Researcher: The target is a bacterial ParB/Sulfiredoxin domain-containing protein, and its site poses a mixed chemical problem. A helical minibinder must cover greasy side chains while satisfying the charges and loop backbone around them.

The target sequence is: MGQETIPHQSRMDAARKLVVDSAFVPCPAEDGDEIYPNGIFHFNITKMLEHINQNPGQYLLEEIPLENLSLFSSSLNEDYVSIADITQPLILAEISPGRYVVIDGHHRLERASRMRVKAVPAYRLHVHQHIPFLTEKRAYLAYVEYWNSKLD

The starting binder is: QSEEEKEMRKEIIEILEEILEILTELMEIILKLIEIFEEAKKKVEDSSGGNGDDSVSDELKAIIEVLKKILHALLDLFYFARELISYYRSQ

Computed backbone of the complex, before any changes:
């Protein structure tokens, strides 16, 4: 007998629990790679972009309204903002269930905001899509537990 | 919106950014402590053949669980502070 009475939201949350992959290998950080530090979660942006470009159709490209994006960045370079190509997609990473943060494109986002554009292109990476680009195993292990703690 | 209000928001953002730096340092320390206690727990379990000294291993497990709860609280604060910064920048 099925659990027909589980709310749709609760069913989706339960299905999103992560299991530690004992074979997980941290994404290597090579000379010249751009690493984004999201607290203790360091993402290899260079490898992430390479993978997205090599796998068209596996990553959802969206137009996201600026009002739905966090404008967090305290170390913007004004020269980079002035020439940022706002047609290049941002990268958003799902940090906890349903919650996305910008991990690449902060200068593009700032320029788009100053130009008062209404939406910007972005790749919205779900948890399984961005986890392979974590550069440290202990951060990966902590991330799995943190993610699951938001579903309990 | 007064110039005084704009200056106050700038000061709040600067404080929040300092808080993010402190939170990150604390989280790195907690991760290192978890790693240290996980290694200690493994050594105790290996020394007793995995069965012999359950009380020490249980105590280490409890410490690790507390450290993980602290880490999760720090992560919640980290992301909350990021949302606050975004809020004040959008004003």
């Amino acid at each position: 007998m099925g659990q027909e009475t589980i709310p749709h939201q609760s069913r989706m949350d339960a299905a999103r629990k992560l299991v530690v992959d004992s074979a997980f290998v941290p994404c290597p950080a090579e000379d010249g790679d751009e690493i984004y530090p999201n607290g203790i979660f360091h993402f290899n942006i260079t490898k992430m972009l390479e993978h997205i470009n090599q796998n068209p159709g596996q990553y959802l490209l969206e137009e996201i309204p600026l009002e739905n994006l966090s404008l967090f960045s305290s170390s913007l370079n004004e020269d980079y903002v002035s020439i940022a190509d706002i047609t290049q997609p941002l990268i958003l990473a799902e940090i906890s269930p349903g919650r996305y943060v910008v991990i690449d494109g902060h200068h593009r986002l700032e320029r788009a905001s100053r130009m008062r554009v209404k939406a910007v292109p972005a790749y919205r990476l779900h948890v399984h899509q961005h986890i392979p680009f974590l550069t440290e195993k202990r951060a990966y292990l902590a991330y799995v537990e943190y993610w699951n703690s938001k579903l309990d | 919106q007064s110039e005084e209000e704009k200056e106050m928001r700038k000061e709040i953002i600067e404080i929040l950014e300092e808080i993010l730096e402190i939170l990150t340092e604390l989280m790195e320390i907690i991760l290192k402590l978890i790693e240290i206690f996980e290694e200690a727990k493994k050594k105790v379990e290996d020394s007793s053949g995995g069965n012999g000294d359950d009380s020490v291993s249980d105590e280490l497990k409890a410490i690790i669980e507390v450290l993980k709860k602290i880490l999760h609280a720090l992560l919640d604060l980290f992301y909350f502070a990021r949302e606050l910064i975004s809020y004040y920048r959008s004003q």

What holds them together?

Modeller: Every structure and outcome here comes from computational prediction, with nothing measured in a lab. The binder's first helix lies along target G39, I40 and F72, with salt bridges to R138. Its second runs from target E145, Y146 and K150, past N38, F41, I95 and R99, to the S70 to S74 loop.

Researcher: Each variant changes the running best, initially the starting binder. What do L31Y, K68Y, F78Q and R82L do?

Modeller: They are predicted to destabilize the complex greatly. Q78 only grazes target N38 and G39, where phenylalanine packed, and L82 cannot keep arginine's hydrogen bond to N38. Y68 gives up the salt bridge to target E145. Y31 reaches more target surface, but other first-helix contacts disappear, perhaps because its bulk displaces the helix.

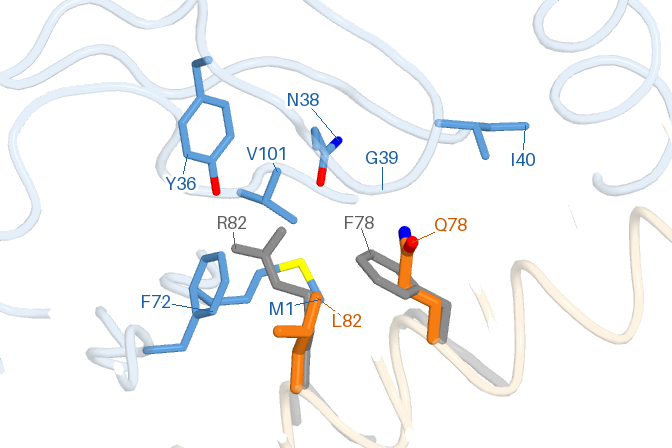
R82L and F78Q near target N38, G39 and F72, with old side chains gray, new ones orange and target residues blue. In every panel, a dashed line is a polar contact in that particular model; the description keeps to bonds found in a majority of the models.

Researcher: What about L20M, L31Y, Y79K and E83P?

Modeller: Predicted binding is far weaker, and the binder has no reliable placement from which to read contacts. Plausibly, proline disrupts the second helix, while lysine puts a positive charge near target R99, where tyrosine packed.

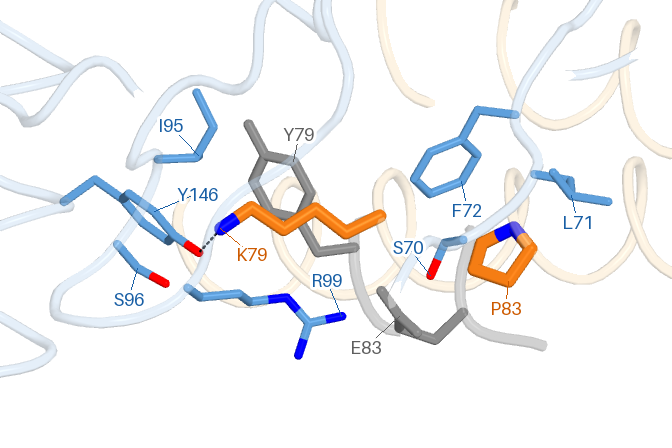
Y79K and E83P with target S70, I95, R99 and Y146.

Researcher: And E17D, D54T, K68Y and R89K?

Modeller: Predicted binding is essentially unchanged. K89 exchanges arginine's hydrogen bonds to the backbone of target L71 and S73 for a salt bridge with E110. Y68 packs against target A142 and E145, D17 still meets target S74, and position 54 stays off the interface. Gains and losses may cancel, and the start remains the running best.

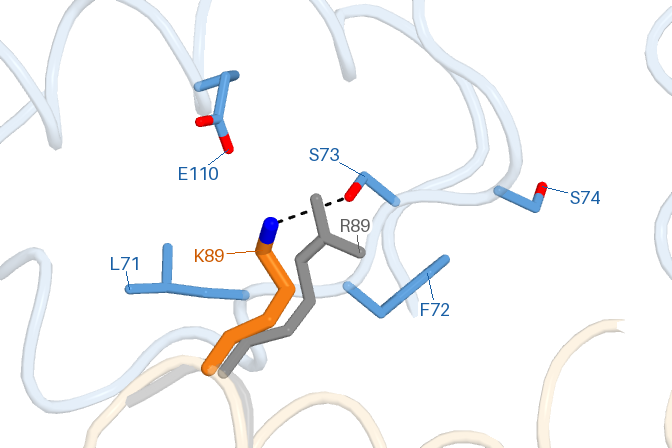
R89K beside target L71, S73 and E110.

Researcher: How do E17N, H72W, Y79S and R82W fare?

Modeller: The complex is predicted to be much less stable. Binder Y79 lay against target N38, I95 and R99, and serine loses all of that, probably leaving a hollow. W82 retains packing with target F72 but drops the bond to N38. W72's added contact with target S149 evidently does not compensate.

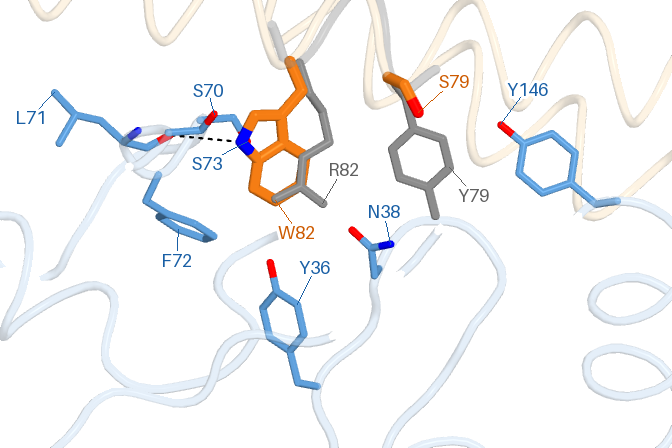
R82W and Y79S with target N38, F72 and Y146.

Researcher: Take M27V, Y79L, F80Q and R89Y.

Modeller: These weaken predicted binding sharply. L79 reaches target I95 and Y146 but loses the hydrogen bonds to N38 and R99. Y89 bonds to target E110 in place of the loop backbone, and V27 still touches target I40. Leucine may be a poor substitute for a flat ring, though the replacements cannot be separated.

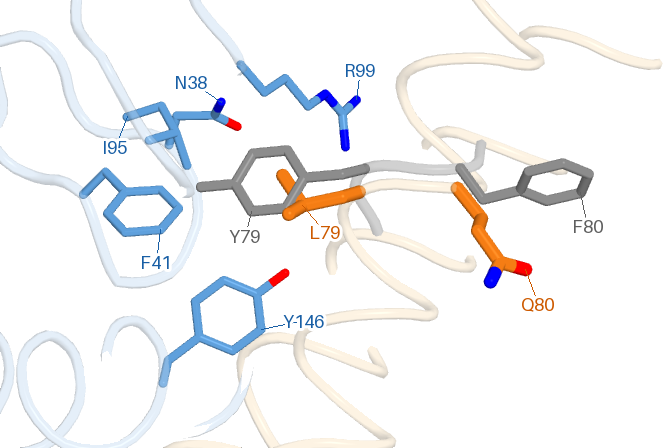
Y79L and F80Q near target N38, I95 and R99.

Researcher: What if Y79L comes with E35V, L71F and E83D?

Modeller: Again, predicted binding is much weaker. L79 now keeps its backbone bond to target R99, but still leaves N38. F71 gains packing on target I40, F41 and A142, and D83 pairs with R99. However, binder V35 cannot form a salt bridge with target R138, and binder E28 loses its own.

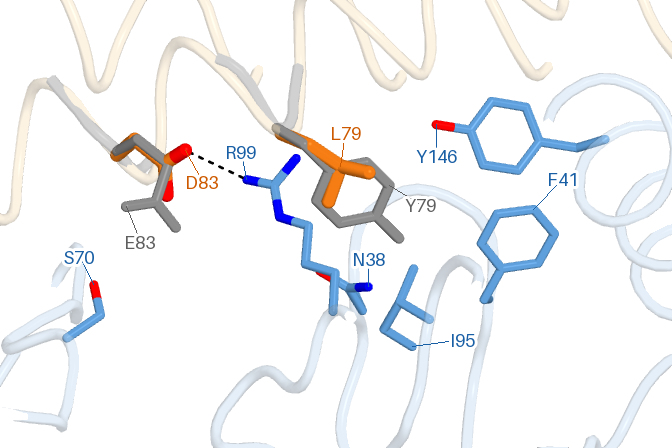
Y79L and E83D around target I95 and R99.

Researcher: What happens with E28T, Y79F and R82A?

Modeller: The predicted stability holds about level, so the running best stays. F79 packs among target F41, I95, R99 and Y146 without the hydroxyl, and A82 still touches target F72. Both positions lose their hydrogen bonds to target N38, and T28 loses the bridge to R138. I infer that those links are dispensable here, and that the ring at 79 matters more.

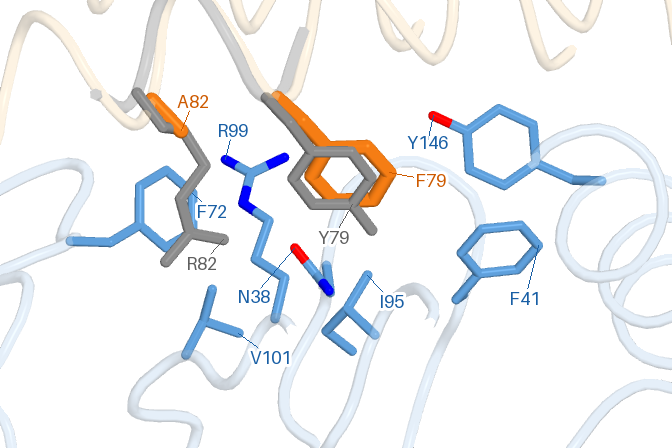
Y79F and R82A with target F41, F72, I95, R99 and Y146.

Researcher: And E17D, L31K, L71R and F78Y?

Modeller: A large destabilization is predicted, despite new polar contacts. K31 pairs with target E136, R71 with target E145, and Y78 bonds to the backbone of target G39. But position 31 no longer covers target I40, and 78 leaves N38. Exposed salt bridges may repay little of the lost hydrophobic burial.

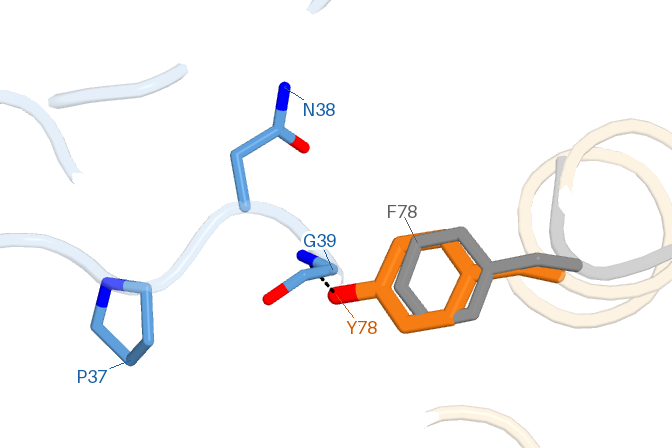
F78Y beside target P37, N38 and G39.

Researcher: What comes of E17A, M27R, E28Q and Y79W?

Modeller: Predicted binding falls steeply. W79 packs against target N38, F41, I95 and V101, but loses tyrosine's hydrogen bonds. R27 abandons target I40 to bond with N38, while A17 and Q28 make no lasting contact. The larger ring may fit badly, or the loosened first helix may be responsible.

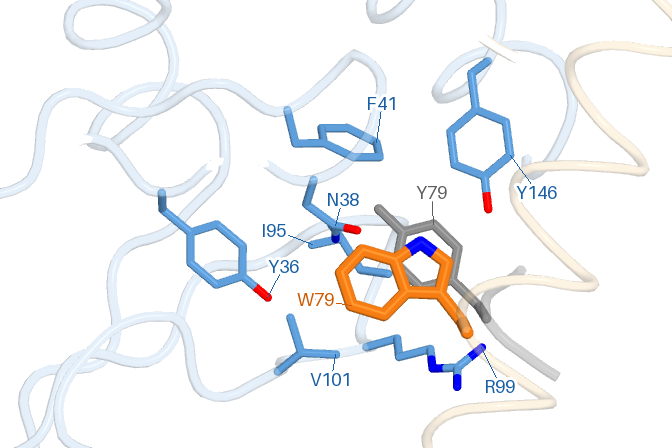
Y79W among target N38, F41, I95 and V101.

Researcher: Consider T24L, L75M, Y79H and I85F.

Modeller: The set is predicted to destabilize the complex severely. H79 retains only target I95 from tyrosine's partners. L24 and M75 keep their predecessors' contacts, and F85 spreads from target F72 onto S73 and S74. The smaller, more polar ring at 79 is a reasonable suspect.

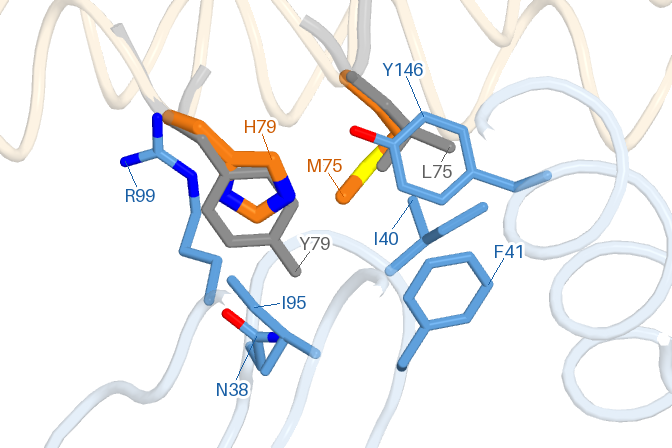
Y79H and L75M near target F41, I95 and Y146.

Researcher: How about L75I, D76V and S86F?

Modeller: Predicted binding is far weaker. Valine removes binder D76's hydrogen bond to target Y146 and salt bridge to K150. F86 packs along the target loop but sacrifices serine's bonds to S70 and the L71 backbone. Since I75 keeps leucine's partners, the lost polar anchors seem the likelier cause.

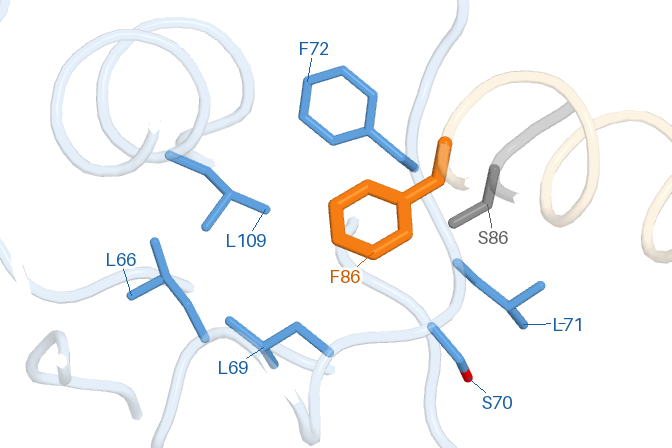
S86F against target L69, S70 and F72.

Researcher: And D76Q, F78L and F80M?

Modeller: Here the complex loses much of its predicted stability. Q76 hydrogen-bonds to target K150, but without aspartate's charge or its bond to Y146. L78 merely brushes target G39, and several first-helix contacts vanish. Glycine leaves backbone exposed, which a flat phenylalanine may cover better.

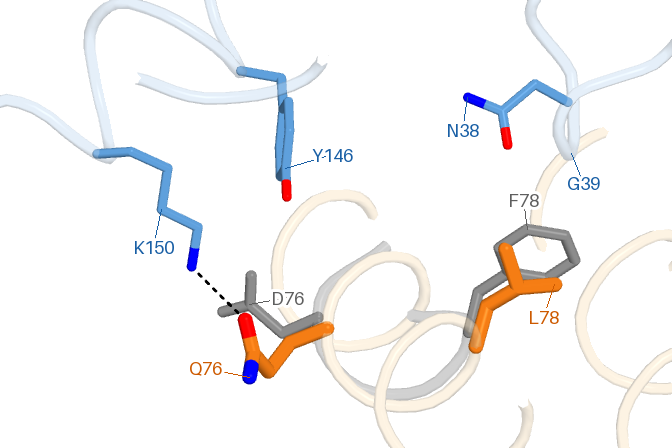
D76Q and F78L with target N38, G39, Y146 and K150.

Researcher: What do E35D, L75K, F80M and I85K give?

Modeller: Much weaker predicted binding, with no dependable arrangement of the complex. Binder L75 lay against target F41 and Y146, and binder I85 against target F72. Lysines would bring charge onto both aromatic patches, a likely cost that I can infer only from the old contacts.

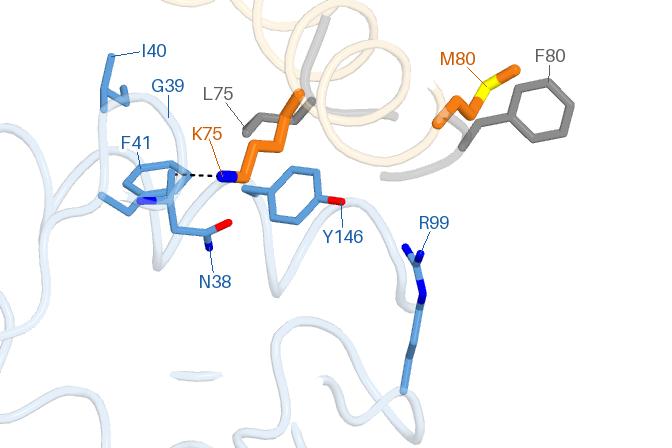
L75K and F80M near target F41, R99 and Y146.

Researcher: What about L20K, K68Y and R82Q?

Modeller: These are predicted to stabilize the complex, and all carry forward into a new running best. Q82 keeps arginine's bond to target N38 and packing on F72, without the charge. Y68 lies against target E145, while K20 largely withdraws from target F72. Binder E35, H72 and S86 gain packing on target R138, S149 and L71, respectively. The binder may seat better overall, but no single replacement can take the credit.

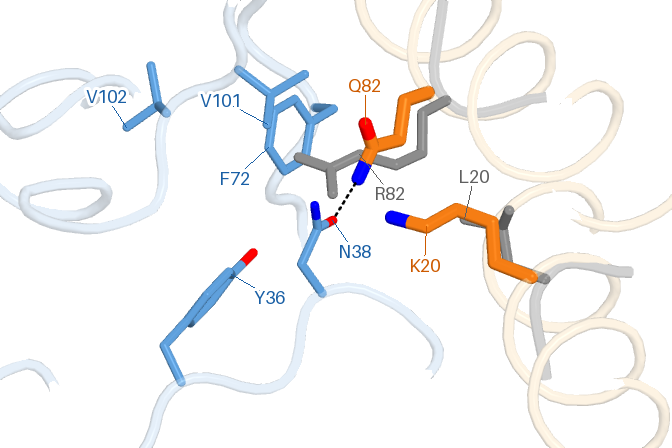
R82Q and L20K near target N38 and F72.

Researcher: From there, how do E17D, K32L and L75H fare?

Modeller: Predicted binding is weaker. H75 still meets target F41 and Y146, but a polar ring probably suits that greasy spot less than leucine. The shorter D17 keeps a hydrogen bond to target S74 while losing its backbone bond and packing there. Position 32 stays marginal.

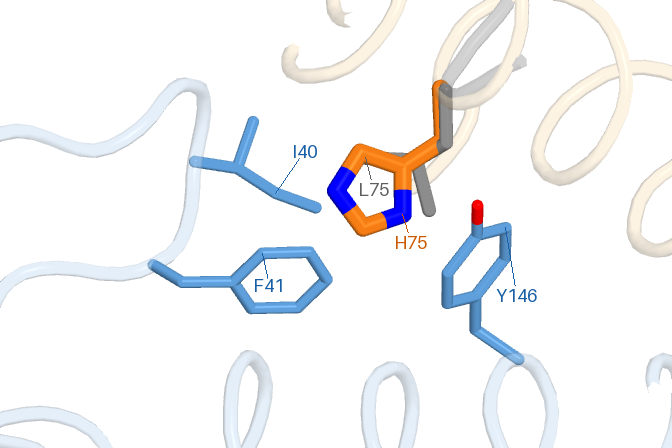
L75H beside target I40, F41 and Y146.

Researcher: And E28L, L31Y and I85A?

Modeller: They are predicted to destabilize the complex heavily. L28 loses the bridge to target R138 and most contact with I40, and A85 cannot reach target F72. Y31 extends to target A142 while binder T24 leaves target G39, as happened with this tyrosine before. That suggests crowding, although uncovering F72 could matter too.

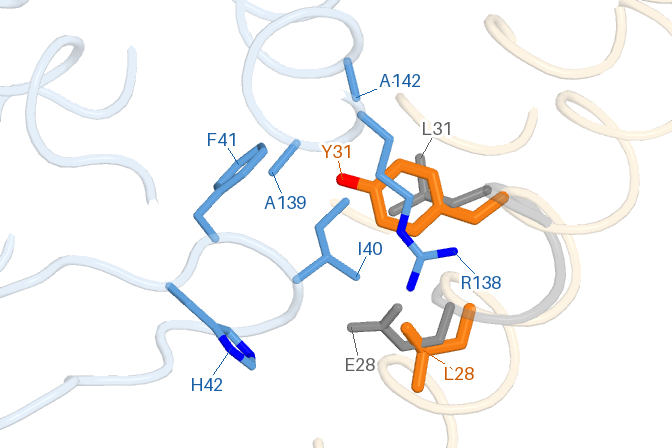
L31Y and E28L with target I40, R138 and A142.

Researcher: What follows from E35K, L71F and E83Q?

Modeller: The complex is predicted to be less stable. F71 adds packing on target A142, but K35 loses contact with target R138, as like charges might, and Q83 gives up the bridge to target R99. Binder E28 also parts from R138, so both arginines lose these acidic partners.

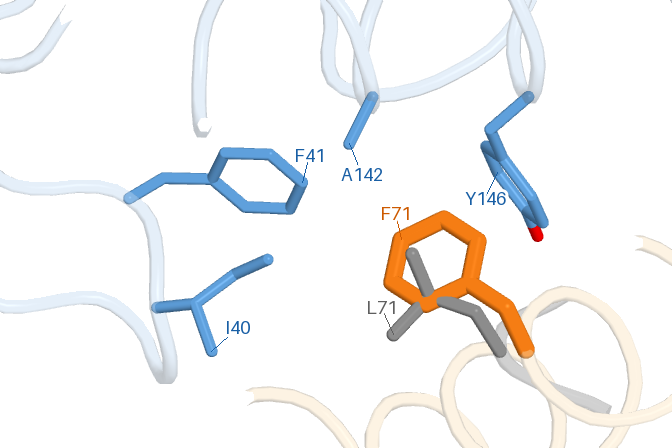
L71F near target I40 and A142.

Researcher: And K32T, S47A, H72I and E83D?

Modeller: Predicted binding is stronger, making this the running best. I72 covers target E145, Y146 and S149 as histidine did, with a more hydrophobic surface. D83 preserves the bridge to target R99, and binder L71 gains target A142. T32 hardly contacts the target, and A47 is away from it. Binder E28 loses target I40 and R138, and Q82 its bond to target N38, so the contacts do not fully explain the gain.

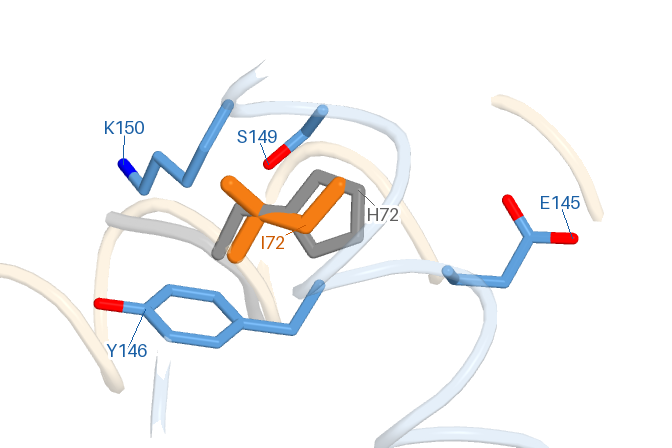
H72I against target E145, Y146 and S149.

Researcher: Which design is best overall?

Modeller: That one, carrying L20K, K32T, S47A, K68Y, H72I, R82Q and E83D. It has a confidently modelled interface and stronger predicted binding than the start.

Its sequence is: QSEEEKEMRKEIIEILEEIKEILTELMEIILTLIEIFEEAKKKVEDASGGNGDDSVSDELKAIIEVLYKILIALLDLFYFAQDLISYYRSQ

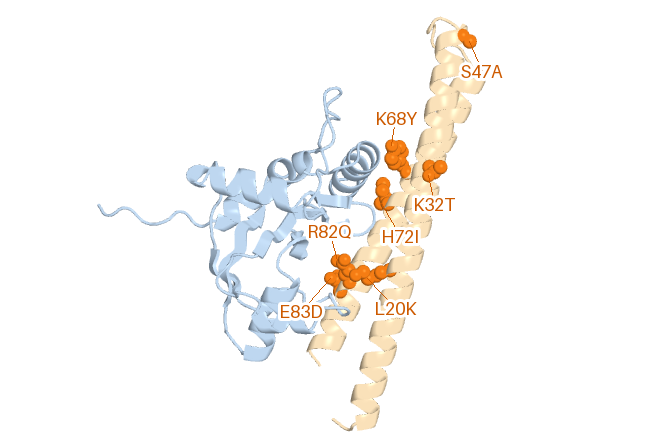
The final complex, with the target pale blue, the binder pale orange and side chains that differ from the start as orange spheres.

Researcher: So what does this target want from a binder?

Modeller: The predictions favor a hydrophobic center with polar anchors, though the replacements always come in groups, so each preference is an inference. At binder position 79, they favor tyrosine or phenylalanine against target I95, R99 and Y146. Around it, they favor L75 on target F41 and Y146, F78 over target N38 and G39, M27 and L31 on target I40, and I85 on target F72. The best design also has Y68 and I72 along the target helix bearing E145.

For anchors, they favor D76 facing target Y146 and K150, an acid at 83 facing target R99, E35 near target R138, and a small polar S86 against the target loop. Position 82 accommodates glutamine or alanine, and 89 arginine or lysine. They disfavor charge on the hydrophobic patches, tyrosine at 31, proline within the second helix, and small, aliphatic, more polar or oversized side chains at 79.